Side-chain replacements in a nanobody against Pmgp_01191

The target is the UPF0102 protein Pmgp_01191 from Bacillota, possibly a single domain of it: MTIRRKQLGSKGEEAACQYLKKNGYRILCRNYSCSLGEIDIVAQEGEYLVFVEVRSKSSEGFGLAEESITKRKQSRLRQLAWYYLKAERKTGSDCRFDVIAVEFDLDDRVKRLEHIENAF

The starting nanobody is: QVQLQESGGGLVQAGGSLRLSCAASGSIRNVVAMGWYRQAPGKQRELVAAIFSNGVTVYANSVKGRFTISRDNAANTVYLQMNSLKPEDTAVYYCNVDLRPRPGSTVDYWGQGTQVTVSS

The target's site includes helical residues Gln79, Trp82, Tyr83 and Lys86, with neighbouring loops and strands. Initially, the binder's Ala33, Leu47, Ala50 and Phe52 surround target Trp82, while its Asp98 and Asp108 form salt bridges with target Lys86.

All structures and binding outcomes here are computed, not measured. Numbering runs sequentially along each chain, without antibody conventions. Every replacement is in the binder, and each variant is built from and compared with the working design, the best so far.

Q: Is Asn54→Asp + Asp108→Glu positive, negative or neutral for predicted affinity?

A: Negative, most likely. Position 54 in CDR2 keeps its hydrogen bond to target Gln79. In CDR3, the longer Glu108 retains the salt bridge to target Lys86 and also reaches Thr91. These contacts do not explain the decline, and the starting design stays.

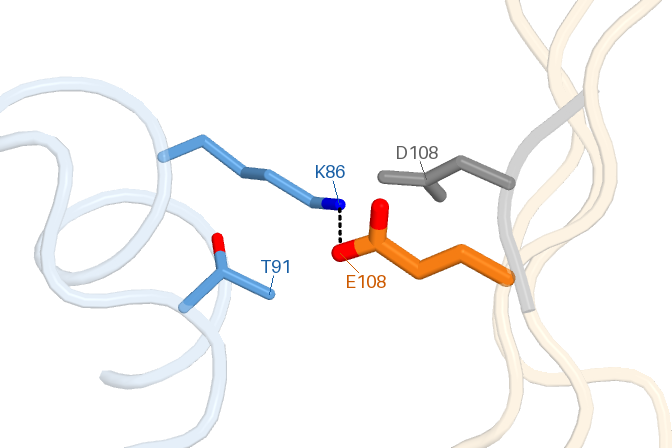
Asp108→Glu beside target Lys86 and Thr91, with the old side chain gray, the new one orange and target residues blue. The close-ups each come from a single predicted structure, whose polar contacts are dashed; the description keeps to bonds found in a majority of the models.

Q: Is the Val56→Glu + Tyr59→His variant a stronger binder than the working design?

A: No, it is predicted to be far weaker, with no reliable placement on the target. In CDR2, Val56 normally rests against target Gln79, and Tyr59's backbone hydrogen-bonds to target Ser35. A charge may be unwelcome at that packing contact, though either replacement could be responsible.

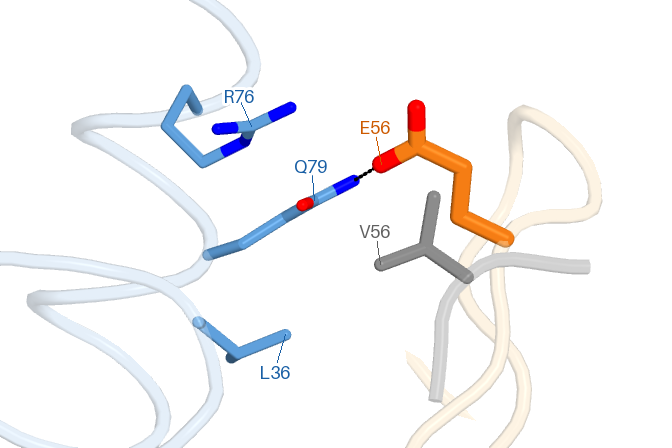
Val56→Glu with target Leu36, Arg76 and Gln79.

Q: Would Val56→Ile + Asp98→Gly bind less well than the working design?

A: Yes, far less well in the prediction, which finds no dependable complex. Isoleucine adds bulk beside target Gln79. Glycine removes the CDR3 carboxylate that links target Trp82 and Lys86, plausibly the greater loss.

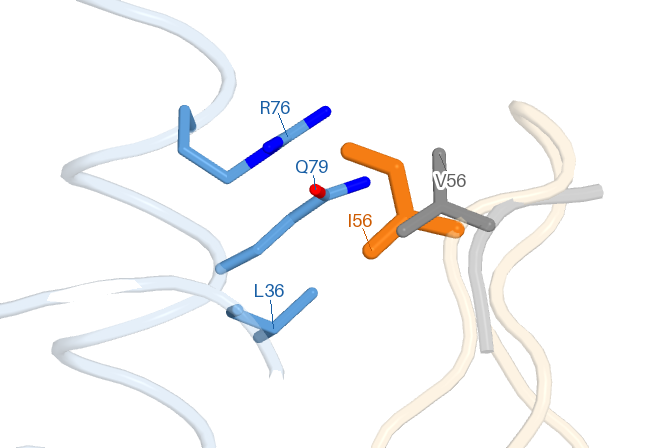
Val56→Ile with target Leu36, Arg76 and Gln79, overlaid on the earlier design's pose.

Q: Does Val32→Met + Ala50→Met + Thr106→Leu help or hurt binding?

A: It hurts predicted binding. Met50 in CDR2 extends beyond target Trp82 to Tyr83 and Lys86, and Leu106 in CDR3 also reaches Trp82, while Met32 in CDR1 makes no lasting contact. However, binder Ala33 leaves Trp82 and framework Gln44 loses target Arg89. The added bulk may shift the binder, trading old contacts for new.

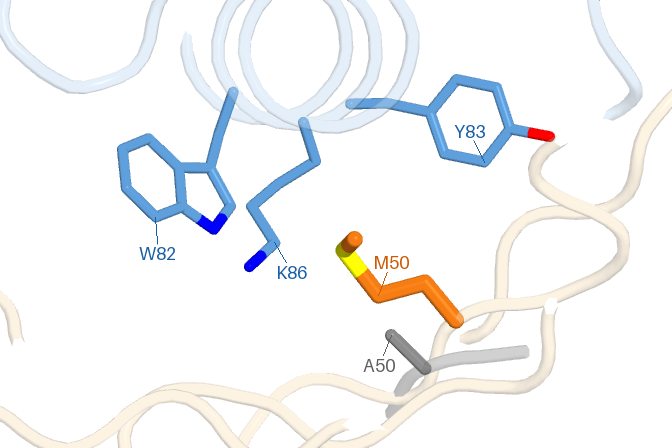
Ala50→Met with target Trp82, Tyr83 and Lys86.

Q: How does Phe52→Trp + Val58→Met + Asp98→Glu rate for affinity?

A: Strongly negative, by prediction, and the binder's position becomes uncertain. Phe52 in CDR2 ordinarily fits against target Leu36, Gln79 and Trp82, with Val58 covering Leu36 and Tyr83. All three replacements enlarge interface side chains, so crowding is a reasonable guess.

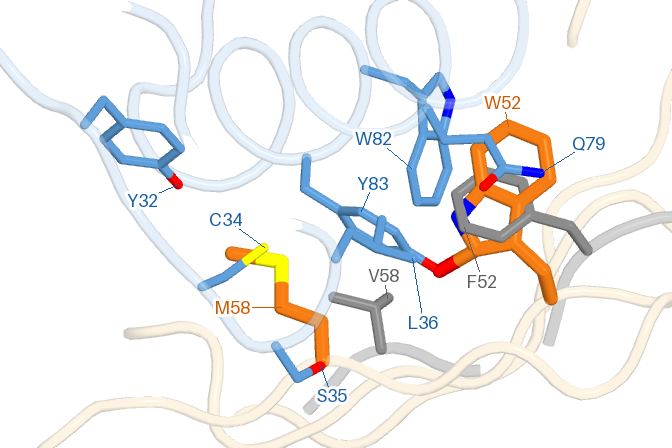
Val58→Met and Phe52→Trp with target Leu36, Gln79, Trp82 and Tyr83.

Q: Does Phe52→Tyr + Asp108→Ser make a stronger binder?

A: No, an equivalent one by prediction, but it docks differently. Tyr52 gives up phenylalanine's contacts and only grazes target Lys22. Ser108 loses the salt bridge to target Lys86 and pairs its backbone with that of target Leu113. The tie therefore does not show that the original site tolerates these replacements, and the working design stands.

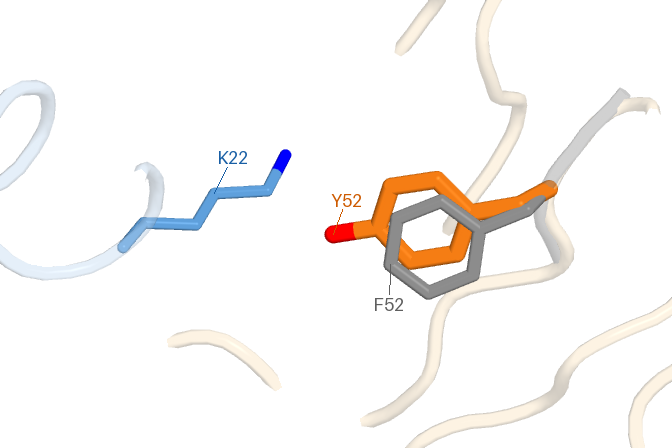
Phe52→Tyr near target Lys22, with the earlier binder overlaid on the variant's pose.

Q: Would the Phe52→Ile + Asp108→Gly variant bind less well?

A: No, it is expected to bind about as well, again in an altered orientation, and is not kept. Ile52 brushes target Lys22 instead of packing on Trp82. Gly108 trades the salt bridge for a backbone hydrogen bond to target Leu113, which needs no side chain.

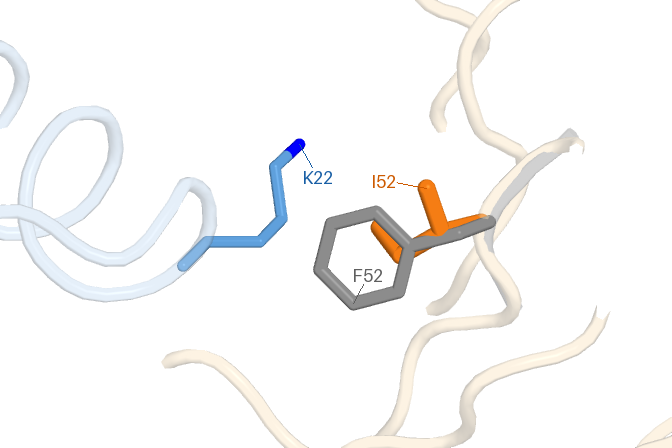
Phe52→Ile near target Lys22, with the earlier binder overlaid on the variant's pose.

Q: Does Phe52→Leu + Asp108→Gln hurt or help?

A: It hurts modelled binding, and the binder moves once more. Leu52 finds no consistent partner, while Gln108 lies against target Tyr19 and makes the backbone bond to Leu113. Changing the ring at 52 while removing the charge at 108 seems to unsettle the original arrangement, though why this pair fares worse is unclear.

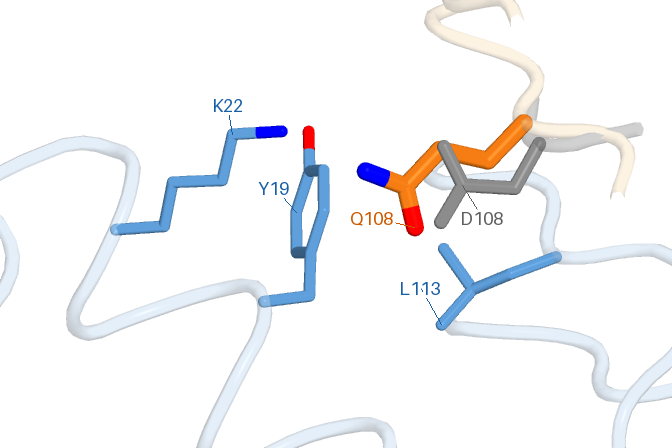
Asp108→Gln with target Tyr19, Lys22 and Leu113, the earlier binder overlaid on the variant's pose.

Q: What does Gly104→Asn + Thr106→Leu + Asp108→Glu do for predicted affinity?

A: The effect is most likely positive, and this becomes the working design. Position 104, previously without a regular partner, packs on target Cys95 and bonds to it backbone to backbone. Threonine at 106 only skimmed target Thr91, whereas the larger, nonpolar leucine covers both Thr91 and Trp82. Glu108 keeps target Lys86 and adds a hydrogen bond to Thr91, while binder Tyr37 and Asn96 also engage Lys86. Both Leu106 and Glu108 appeared in earlier losing variants, so their context seems to matter.

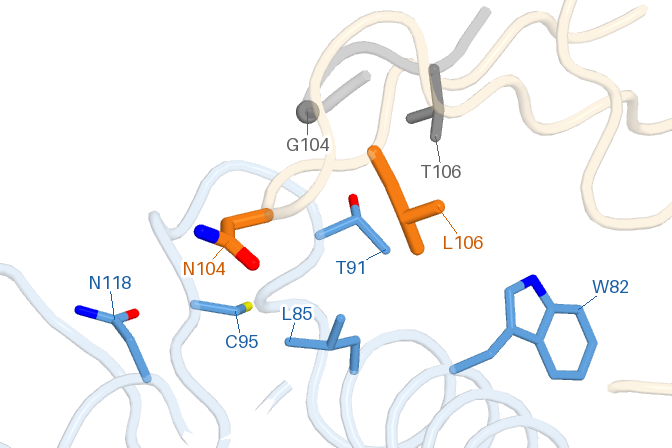
Thr106→Leu and Gly104→Asn with target Trp82, Leu85, Thr91 and Cys95.

Q: Is the Val58→Ile + Glu108→Asp variant a stronger binder?

A: No, it is computed to be weaker. Ile58 still meets target Leu36 and Tyr83, Asp108 still holds Lys86 and Thr91, and binder Asn104 even gains a hydrogen bond to target Arg78. The contacts leave the loss unexplained.

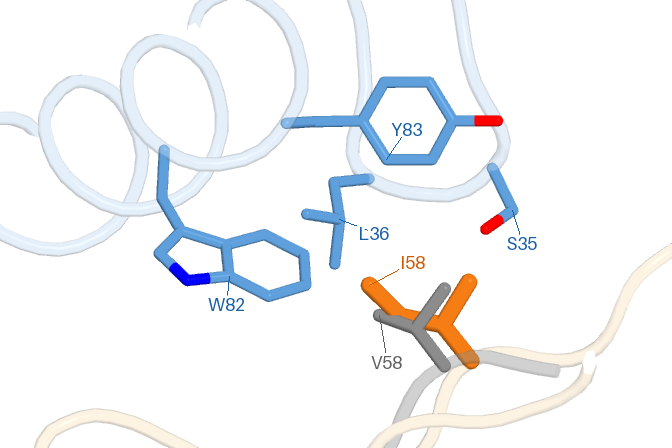
Val58→Ile with target Ser35, Leu36, Trp82 and Tyr83.

Q: Would Asn54→Asp + Pro103→Arg bind less well than the working design?

A: No, it is predicted to bind better, and both replacements carry forward. Asp54 preserves the hydrogen bond to target Gln79. In CDR3, Pro103 made only glancing contact with target Arg78. Arginine brings a like charge near that residue, but also packs on target Phe120 and hydrogen-bonds to its backbone. Binder Asn104 adds a bond to the target's Cys95 backbone. The new CDR3 contacts may outweigh the repulsion.

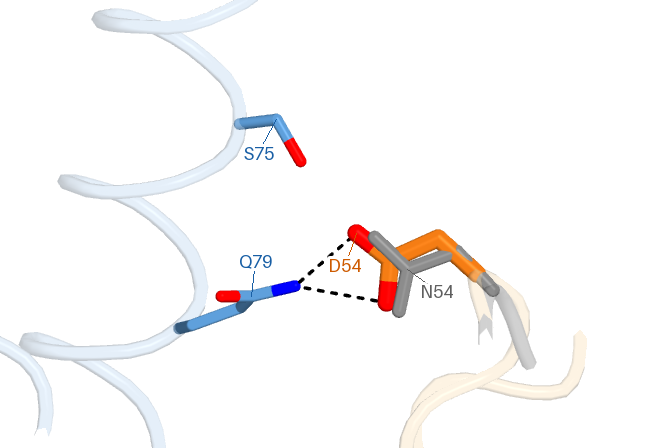
Asn54→Asp with target Ser75 and Gln79.

Q: Does Leu106→Met + Glu108→Leu help or hurt binding?

A: It hurts predicted binding badly, leaving no trustworthy docking. Leu106 had been nestled against target Trp82, Leu85 and Thr91, and methionine offers a different shape. Leucine at 108 can supply neither the salt bridge to target Lys86 nor the side-chain hydrogen bond to Thr91, a plausible cause.

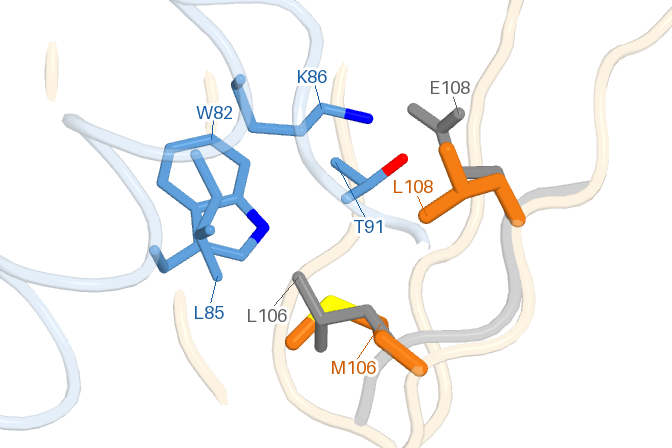
Leu106→Met and Glu108→Leu with target Trp82, Leu85, Lys86 and Thr91, overlaid on the earlier design's pose.

Q: Is Pro101→Gly + Ser105→Arg positive, negative or neutral for predicted affinity?

A: Positive, most likely, and the working design takes both. Ser105 lay at the fringe of target Ser93 and Asp94, but the longer, positive arginine packs along Gly92 and Asp94 and forms a salt bridge with the latter. Binder Arg103 now packs on target Tyr48 and Asp94 too. Position 101 has no stable contact either way, though glycine may let CDR3 adjust.

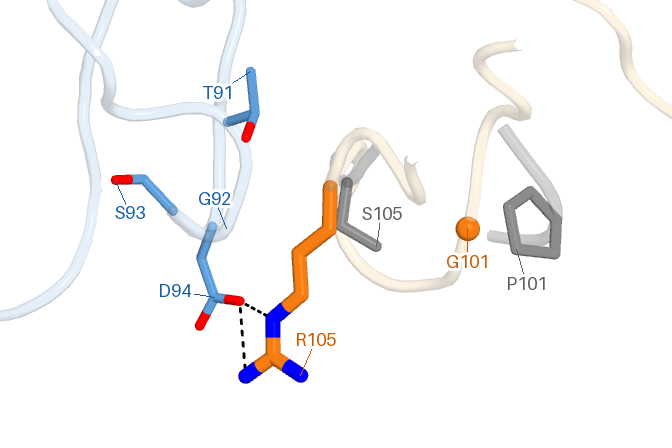
Ser105→Arg and Pro101→Gly with target Thr91, Gly92, Ser93 and Asp94.

Q: Does Arg29→Thr + Arg102→Pro give a stronger binder?

A: No, predicted binding is equivalent, and the working design stays. Neither position 29 in CDR1 nor 102 in CDR3 holds the target before or after, which probably explains why these two charges are dispensable.

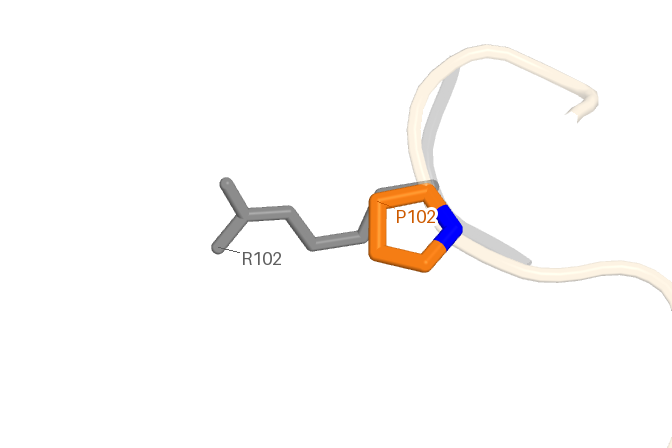
Arg102→Pro, with no target residue near enough to draw.

Q: Would Phe52→Gly + Asp98→Glu + Arg105→Lys bind less well?

A: Yes, much less well according to the model, which cannot place the binder convincingly. Glycine removes the ring that met target Leu36, Gln79 and Trp82. Glutamate lengthens the side chain linking target Trp82 and Lys86, while lysine preserves the positive charge facing target Asp94. The first two look the likelier causes.

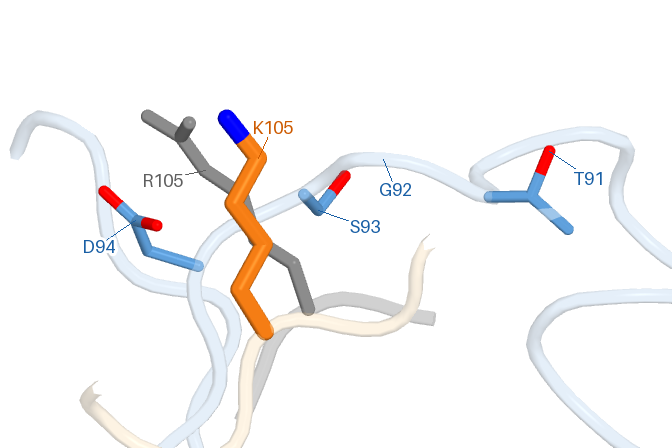
Arg105→Lys with target Thr91, Gly92, Ser93 and Asp94.

Q: Does Arg103→Phe + Arg105→Lys hurt or help binding?

A: Neither, in the prediction, so the arginines remain. Phe103 loses arginine's contact with target Tyr48 and its salt bridge to Asp94, but still packs on Asp94 and keeps the backbone bond to Cys95. Lys105 reproduces the salt bridge and packing of Arg105. One positive partner for target Asp94 may be enough.

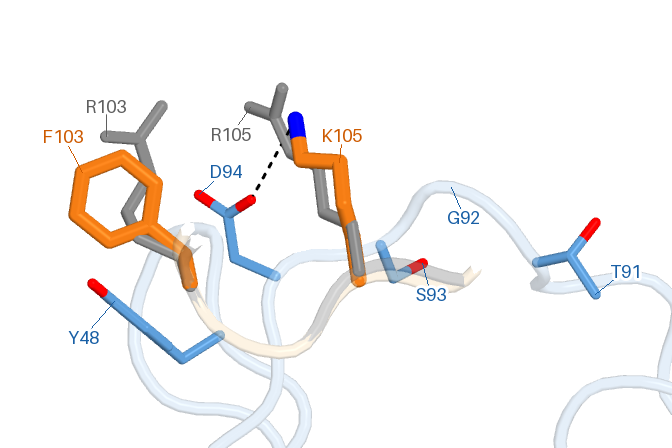
Arg105→Lys and Arg103→Phe with target Tyr48, Gly92 and Asp94.

The best design carries Asn54→Asp + Pro101→Gly + Pro103→Arg + Gly104→Asn + Ser105→Arg + Thr106→Leu + Asp108→Glu. It is predicted to bind far better than the start, with a confidently modelled interface: QVQLQESGGGLVQAGGSLRLSCAASGSIRNVVAMGWYRQAPGKQRELVAAIFSDGVTVYANSVKGRFTISRDNAANTVYLQMNSLKPEDTAVYYCNVDLRGRRNRLVEYWGQGTQVTVSS

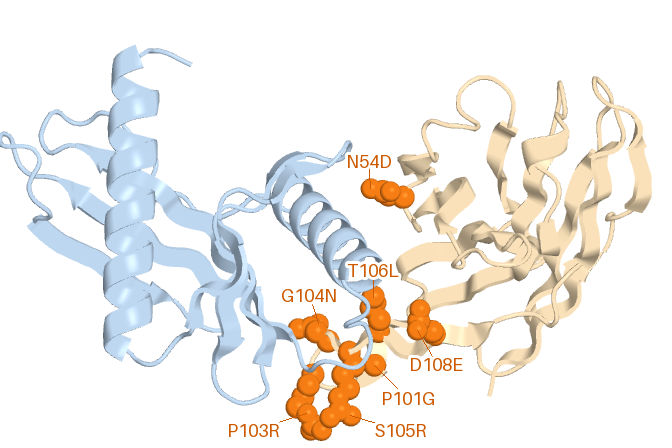
The final complex, with the target pale blue, the binder pale orange and side chains that differ from the start as orange spheres.

For this target, the predictions favor a nonpolar surround for its Trp82, built from binder Val32, Ala33, Leu47, Ala50, Phe52 and Leu106, with valines at 56 and 58 covering target Gln79, Leu36 and Tyr83. They favor acidic partners for target Lys86, namely Asp98 and Glu108, and a hydrogen-bonding side chain at 54 for target Gln79. In CDR3, they favor hydrogen bonds from 103 and 104 to the target's Cys95 backbone, and arginine or lysine at 105 facing target Asp94.

They argue against enlarging the side chains at 50, 56 and 58, replacing Phe52 or Asp98, or removing the charge at 108, since such variants bind worse or dock differently in the models. Because replacements always come in groups, these preferences for individual positions remain inferences.